# Fitting a minibinder to a bacterial glutaredoxin

A tryptophan presented its broad ring from a helix at the site we studied, with leucine, methionine and positively charged side chains nearby. The target was a bacterial glutaredoxin, and its partner was a 64-residue minibinder with three helices.

Target sequence: MADSNSPRPVHPSDACSETVRRQQAAFHPDVLEAVINAVNSQDVVVVGMATNPHVKKARLGLRNADIPFTYLEYGSYTKGWRQRLAIKMWSGYPTFPQVFVKGTLVGGNAELQGMLSDGSLAAQLAG

Starting binder: HLTPNELFAMLMRAAKTMKEFLRGVKIARKEVRKIKDKKNRKQLLEALDMMELFVKDDMAMMQQ

Structure prediction before any mutation:
Amino acid sequence: MADSNSPRPVHPSDACSETVRRQQAAFHPDVLEAVINAVNSQDVVVVGMATNPHVKKARLGLRNADIPFTYLEYGSYTKGWRQRLAIKMWSGYPTFPQVFVKGTLVGGNAELQGMLSDGSLAAQLAG
Amino acid sequence: HLTPNELFAMLMRAAKTMKEFLRGVKIARKEVRKIKDKKNRKQLLEALDMMELFVKDDMAMMQQ
Repeated sequence: MADSNSPRPVHPSDACSETVRRQQAAFHPDVLEAVINAVNSQDVVVVGMATNPHVKKARLGLRNADIPFTYLEYGSYTKGWRQRLAIKMWSGYPTFPQVFVKGTLVGGNAELQGMLSDGSLAAQLAG
Repeated sequence: HLTPNELFAMLMRAAKTMKEFLRGVKIARKEVRKIKDKKNRKQLLEALDMMELFVKDDMAMMQQ
């Protein structure tokens, strides 16, 4: 299950002034909504970014293990820092990839590879 | 009380770049230290520490 208490997405407030609502709309919290929806509905979700070698390794590890997964990609080294920062603040995890199994953040590539090699990923998916 | 999510949204909206965001974090930390409510102050300082750590990770990637 995803950690629904930290961080929280920014939502429009009924008490917000027009100026604050314009600032909130420009922030575009739809990224968090997409990530949260995927994490809550899919068994394995990998949140990553373009050209990151750890993201590539995580995806290859899952593919080689024949484990289906959903991949969500946010930006690259030159773009998307706002989206990635919002995701990091929400999950509490400082780097990409961020791997979620049955709604729970299990870590990044190193943690995933360990779980693949010791069988604990298969156990978590069965539970 | 100001929440960590409200503070994050304000800093995110005010900054055009990662450097500007980091500068905003430093300024906000000084203002948050003046907050009387100890629990609220601690929450906000912890959030600011996370924001700083996470944006610096992205900045380090760009400098490879």

Every structure and outcome here was a prediction, with no affinity measurement behind it. Each candidate was compared with the parent sequence, the best design up to that point. Mutations always refer to the binder.

## 1. F54H and D57E

We began on the binder's third helix. F54 lay against target K88, M89, G92, Y93 and P94, with a backbone hydrogen bond to K88, while D57 formed a salt bridge with K88 and touched T95. Together, F54H and D57E were predicted to be harmful. Histidine reached target L85 but lost G92, Y93 and the hydrogen bond, and glutamate lost the salt bridge. Either loss could have been responsible.

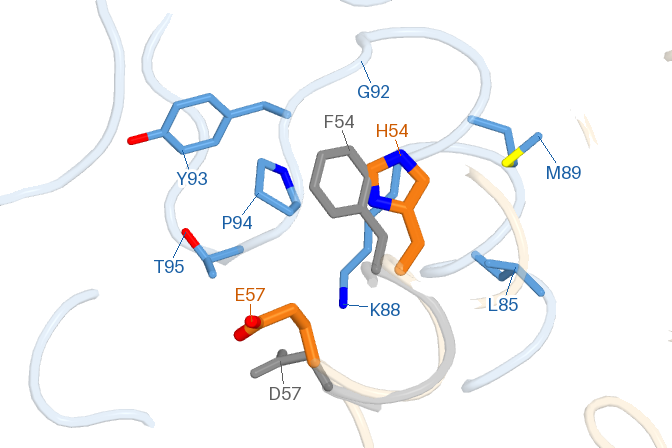
F54H and D57E near target K88, M89, P94 and T95, with old side chains gray, new ones orange and target residues blue. Here and below, any dashes link polar atoms that lie close in one sampled model; a bond that most other predictions lack is treated as absent in the text.

## 2. F54L and D57E

This candidate put leucine in place of the ring beside target K88 and P94, again lengthening the K88-bound aspartate. The prediction was again harmful. L54 made the same contacts as histidine, and E57 only grazed target P94 and T95. Keeping position 54 hydrophobic was apparently not enough, though the shared D57E clouded the comparison.

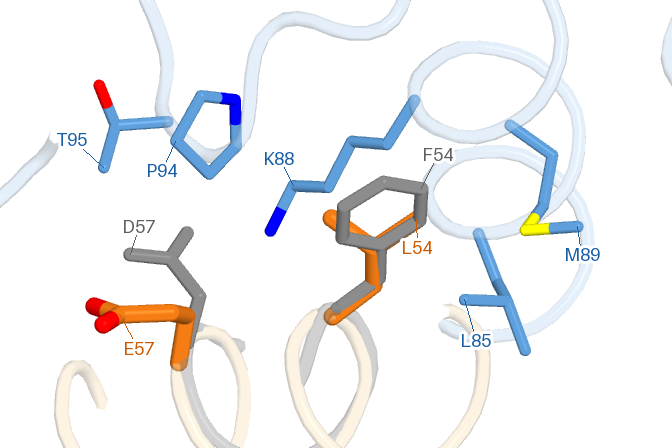
F54L and D57E near target K88, M89, P94 and T95, with the old binder overlaid on the new pose.

## 3. M18L and F54E

M18, on the second helix, rested against target W81, and F54 covered the patch around M89 and P94. Changing both was predicted to be very harmful. No reliable bound arrangement emerged. Burying a charge in the ring's place was a plausible cause, but M18L may have contributed.

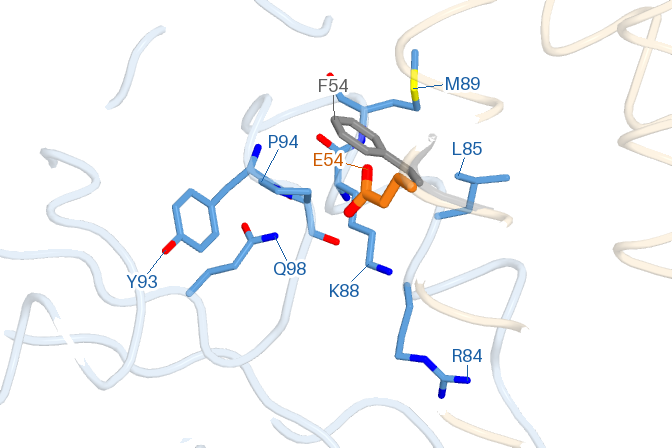
F54E near target K88, M89 and P94, overlaid on the earlier design's pose.

## 4. F8V

On the first helix, F8 touched target L85, A86 and M89. Shrinking it was predicted to be harmless, though without benefit, so the parent sequence stayed. Valine merely brushed M89. Binder M12 and M61 lost target W81 and M49, respectively, but F54 and V55 gained L85, perhaps compensating.

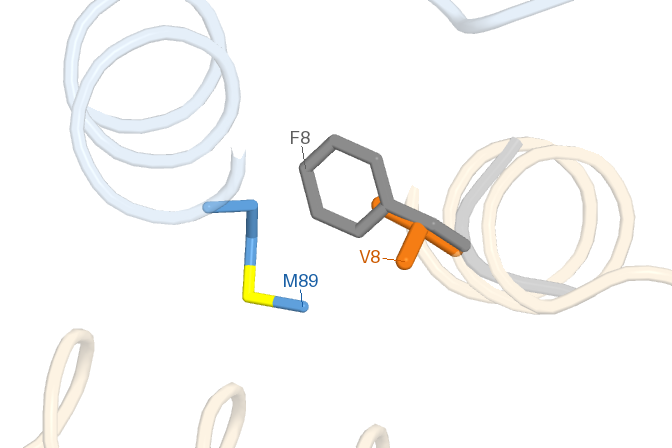
F8V beside target M89, with the old binder overlaid on the new pose.

## 5. R13L and M62A

R13, on the first helix, lay against target F27, and M62, near the binder's end, against Y77. This pair of mutations was predicted to be helpful, and both entered the parent sequence. Leucine settled against target R22 and A26, while alanine hardly reached Y77. Removing a positive charge near R22 might have helped, as might trimming a flexible methionine; this candidate could not separate the two.

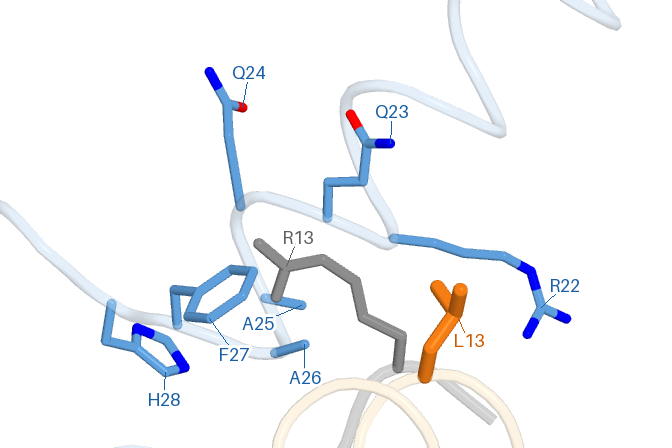
R13L beside target R22, A26 and F27.

## 6. A9R and D58S

A9, on the first helix, touched target F27, while D58, on the third, formed salt bridges with R84 and K88. The predicted effect was very harmful. Arginine kept the F27 contact, but serine barely reached the basic pair, and binder M61 lost target M49. The missing salt bridges offered the likeliest explanation, though A9R was never tested alone.

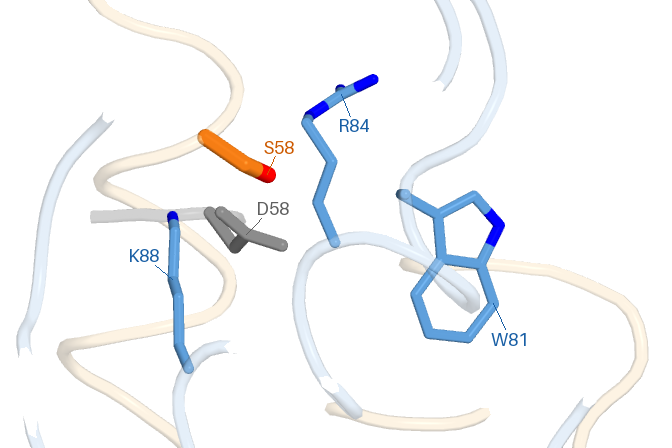
D58S near target W81, R84 and K88.

## 7. K16V and F21M

Loop residue K16 skimmed target W81 and R82, and F21, on the second helix, sat against W81 and L85. These mutations were predicted to be very harmful. Valine remained peripheral, and methionine kept W81 but lost L85. Binder F54 and V55 picked up L85, while M61 lost target M49. Poorer packing at position 21 seemed a possible cause.

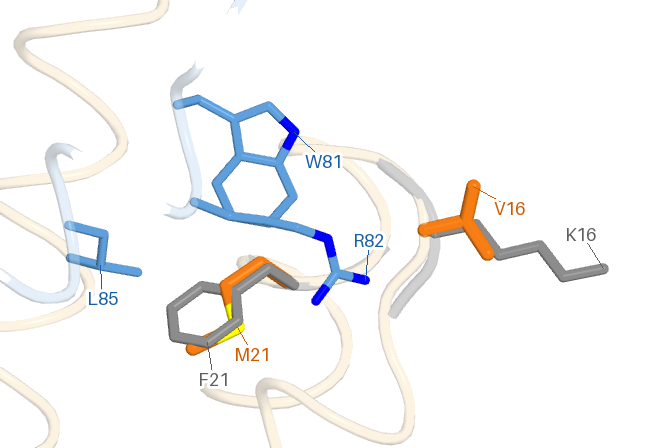
F21M and K16V near target W81, R82 and L85, with the old binder overlaid on the new pose.

## 8. F21M

Here only the ring facing target W81 and L85 was replaced. Alone, F21M was predicted to be harmful, less severely than with K16V, suggesting that the loop mutation had added a cost. Methionine touched both target residues, and binder N5, M12 and F54 even gained contacts. A flexible chain probably filled this space less well than a flat ring.

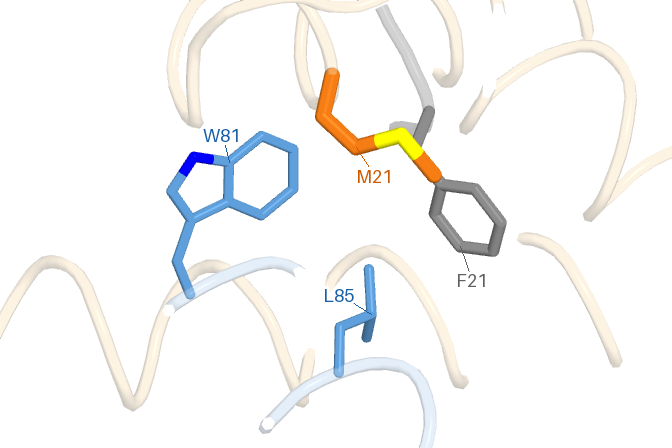
F21M beside target W81 and L85.

## 9. T17M and F54L

T17, in the loop, grazed target W81, while F54 lay against K88, M89 and the G92–P94 stretch. The combination came out as very harmful in prediction. The binder could not be placed with confidence. F54L had now appeared in both this setback and an earlier one, but a role for T17M remained possible.

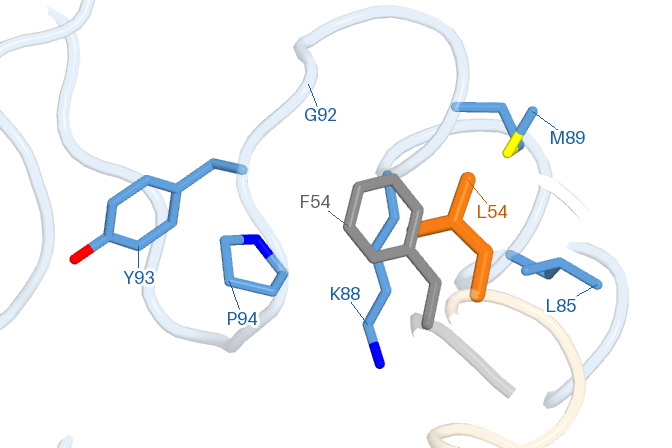
F54L near target K88, M89, Y93 and P94, overlaid on the earlier design's pose.

## 10. A15R and M50E

The backbone of loop residue A15 hydrogen-bonded to target R82, and M50, on the third helix, touched M89. This candidate's mutations were predicted to be very harmful, leaving no dependable model of the complex. Arginine near R82 could have been repelled, and glutamate was probably a poor partner for the nonpolar M89.

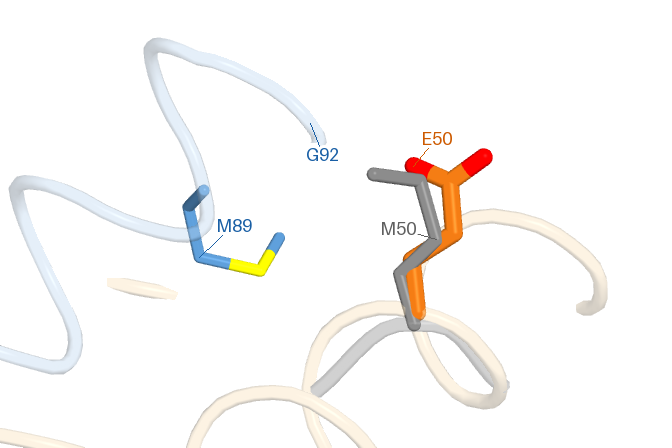
M50E near target M89 and G92, overlaid on the earlier design's pose.

## 11. F21I

Isoleucine was next to replace the phenylalanine against target W81 and L85. It was predicted to be very harmful. I21 kept only W81, and binder M50 lost target M89; new contacts from M12 and F54 did not make up the difference. Being hydrophobic evidently did not suffice, and the shorter, branched shape probably fitted poorly.

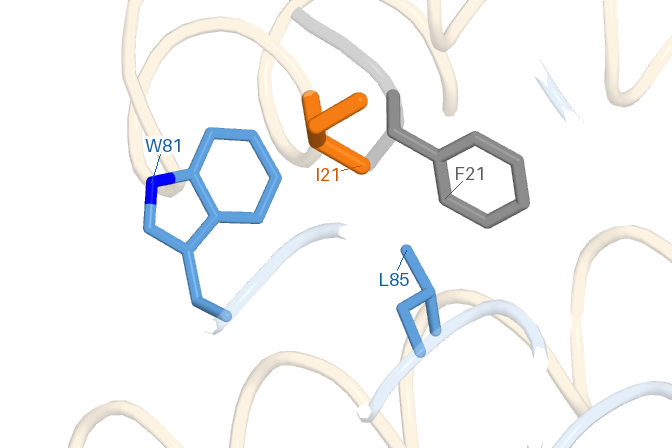
F21I beside target W81 and L85.

## 12. F21E

The same ring, bridging target W81 and L85, became an acid. Prediction rated this very harmful too. Glutamate still touched both residues, so the contacts alone did not explain the result. A charge against this nonpolar surface was probably costly, and all the replacements at 21 lacked the aromatic ring.

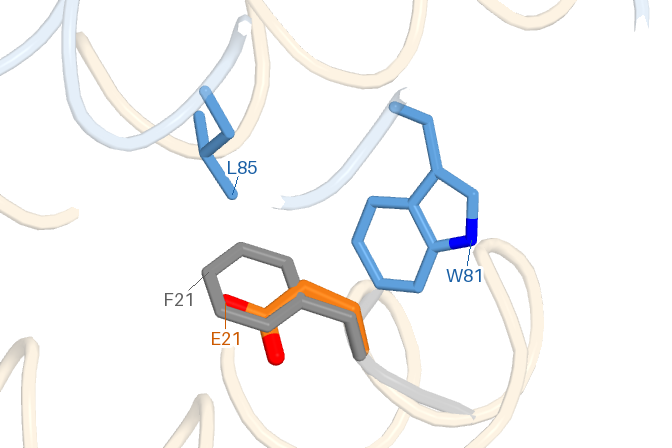
F21E beside target W81 and L85, with the old binder overlaid on the new pose.

## 13. T17P and D58P

Prolines replaced T17, at the edge of target W81, and D58, the partner of R84 and K88. They were predicted to be very harmful, and no convincing binding pose remained. Proline at 58 removed the charge and probably distorted the third helix, while proline at 17 may have strained the loop.

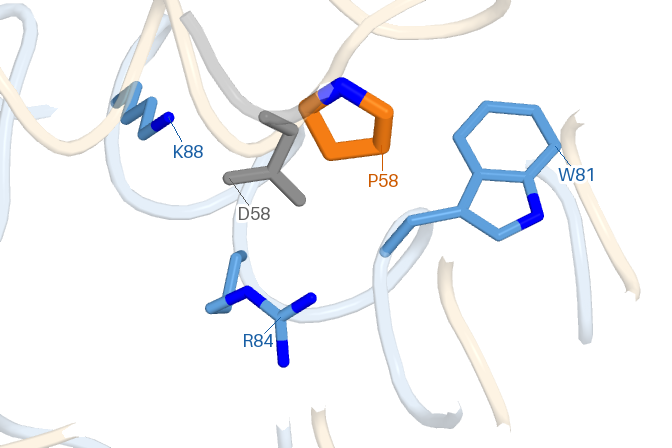
D58P near target W81, R84 and K88, overlaid on the earlier design's pose.

## 14. A15Y and M50Y

Tyrosines went in at A15, whose backbone bonded to target R82, and M50, which touched M89. The pair was predicted to be harmful. Both interactions survived, and binder M12, F54 and V55 gained others, so the contacts left this result unexplained.

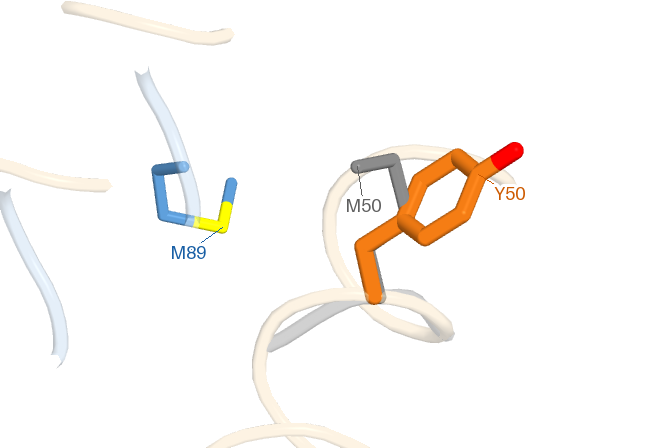
M50Y beside target M89, with the old binder overlaid on the new pose.

## 15. D58E

The aspartate paired with target R84 and K88 grew by one methylene group. This mutation was predicted to be helpful and joined the parent sequence. Glutamate kept both salt bridges and also nestled against target W81, R84 and K88. Binder M12 gained a backbone hydrogen bond to target R82, and V55 reached L85. The extra length seemed to add packing while preserving the charge pairing.

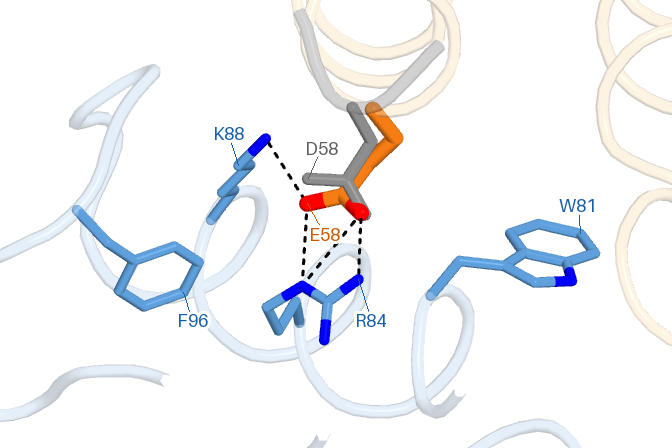
D58E among target W81, R84, K88 and F96.

## 16. D57L and E58L

D57 paired with target K88, and E58 with both R84 and K88. Turning them into leucines was predicted to be very harmful. The modelling found no trustworthy complex, probably because the target's basic pair had lost its acidic partners.

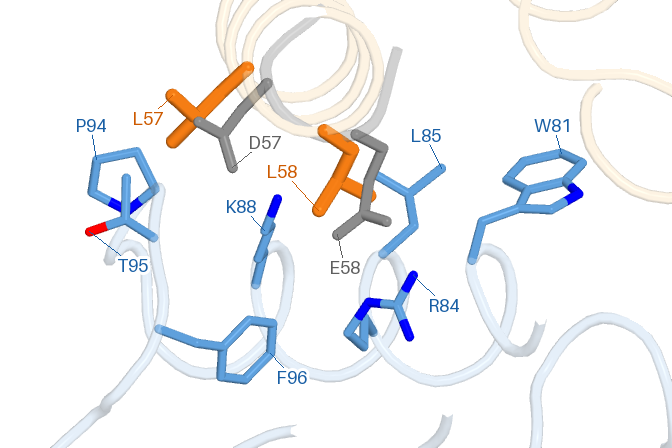
D57L and E58L near target W81, R84 and K88, overlaid on the earlier design's pose.

## 17. L13F and A62M

L13 rested on target R22 and A26, and A62 scarcely met Y77. Enlarging both was predicted to be harmful. Phenylalanine traded A26 for target Q23, the restored methionine still only brushed Y77, and binder E58 lost its packing against target K88. The added bulk apparently bought little, though neither mutation could be blamed alone.

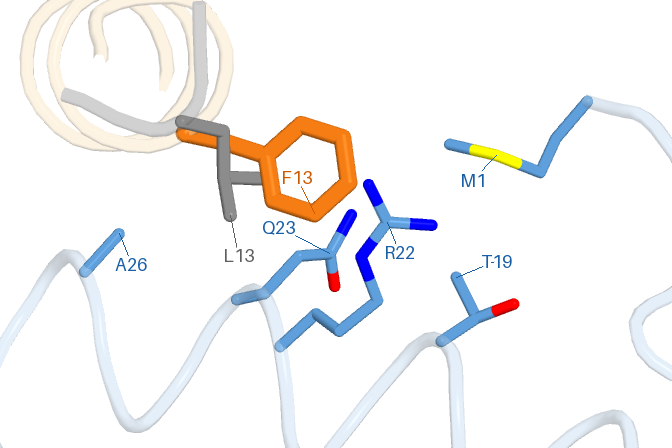
L13F near target R22, Q23 and A26.

## 18. Q63K

Q63, at the end of the third helix, had no lasting contact with the target. Lysine there was predicted to be harmless but no improvement, and it was not kept. It too stayed clear of the target, which probably explained the indifference.

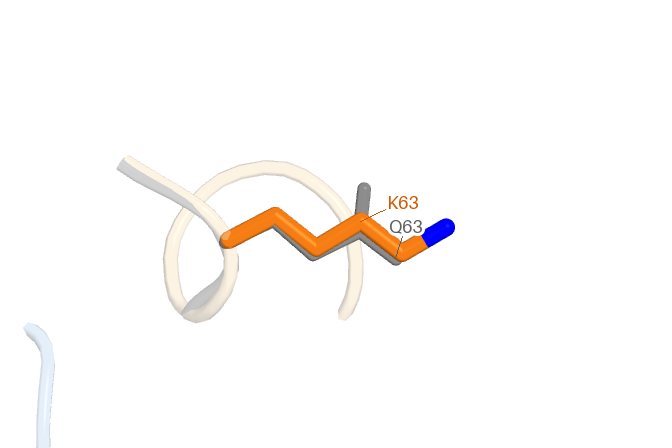
Q63K, with no target residue close enough to be drawn.

## 19. L13R

This mutation restored arginine where leucine touched target R22 and A26. The reversal was predicted to be harmless, with no real change, and the parent sequence kept leucine. Arginine hydrogen-bonded to the backbone of target Q24, while binder A9 lost target F27. This suggested that M62A mattered to the earlier gain, although D58E had since changed the background.

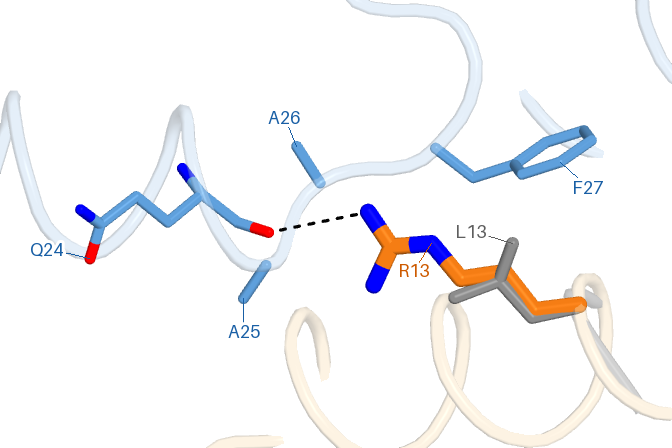
L13R near target Q24, A26 and F27, with the old binder overlaid on the new pose.

## What the target wanted

The best design was candidate 15, carrying R13L, D58E and M62A. It was predicted to be far better than the start, with a confidently modelled interface.

Final binder: HLTPNELFAMLMLAAKTMKEFLRGVKIARKEVRKIKDKKNRKQLLEALDMMELFVKDEMAMAQQ

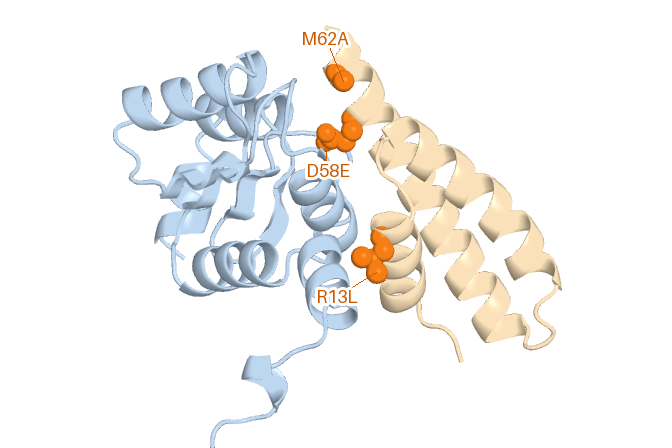
The final complex, with the target pale blue, the binder pale orange and side chains that differ from the start as orange spheres.

The predictions favored phenylalanine at binder position 21, against target W81 and L85, where methionine, isoleucine and glutamate all fared worse. They also favored keeping F54 against target K88, M89 and the G92–P94 loop, although it was only ever changed alongside another residue. Binder M12, M18, M50, M51 and M61 supplied the surrounding nonpolar contacts.

Target R84 and K88 were best served by acids: glutamate at binder position 58 and, on less direct evidence, aspartate at 57. Alanines at 15 and 62 belonged to the favored design, while positions 8, 13 and 63 tolerated the single mutations tried.

Above all, the predictions favored preserving the aromatic and acidic groups together, and avoiding charges against the nonpolar patches, proline within the third helix, or removal of the acids facing target R84 and K88.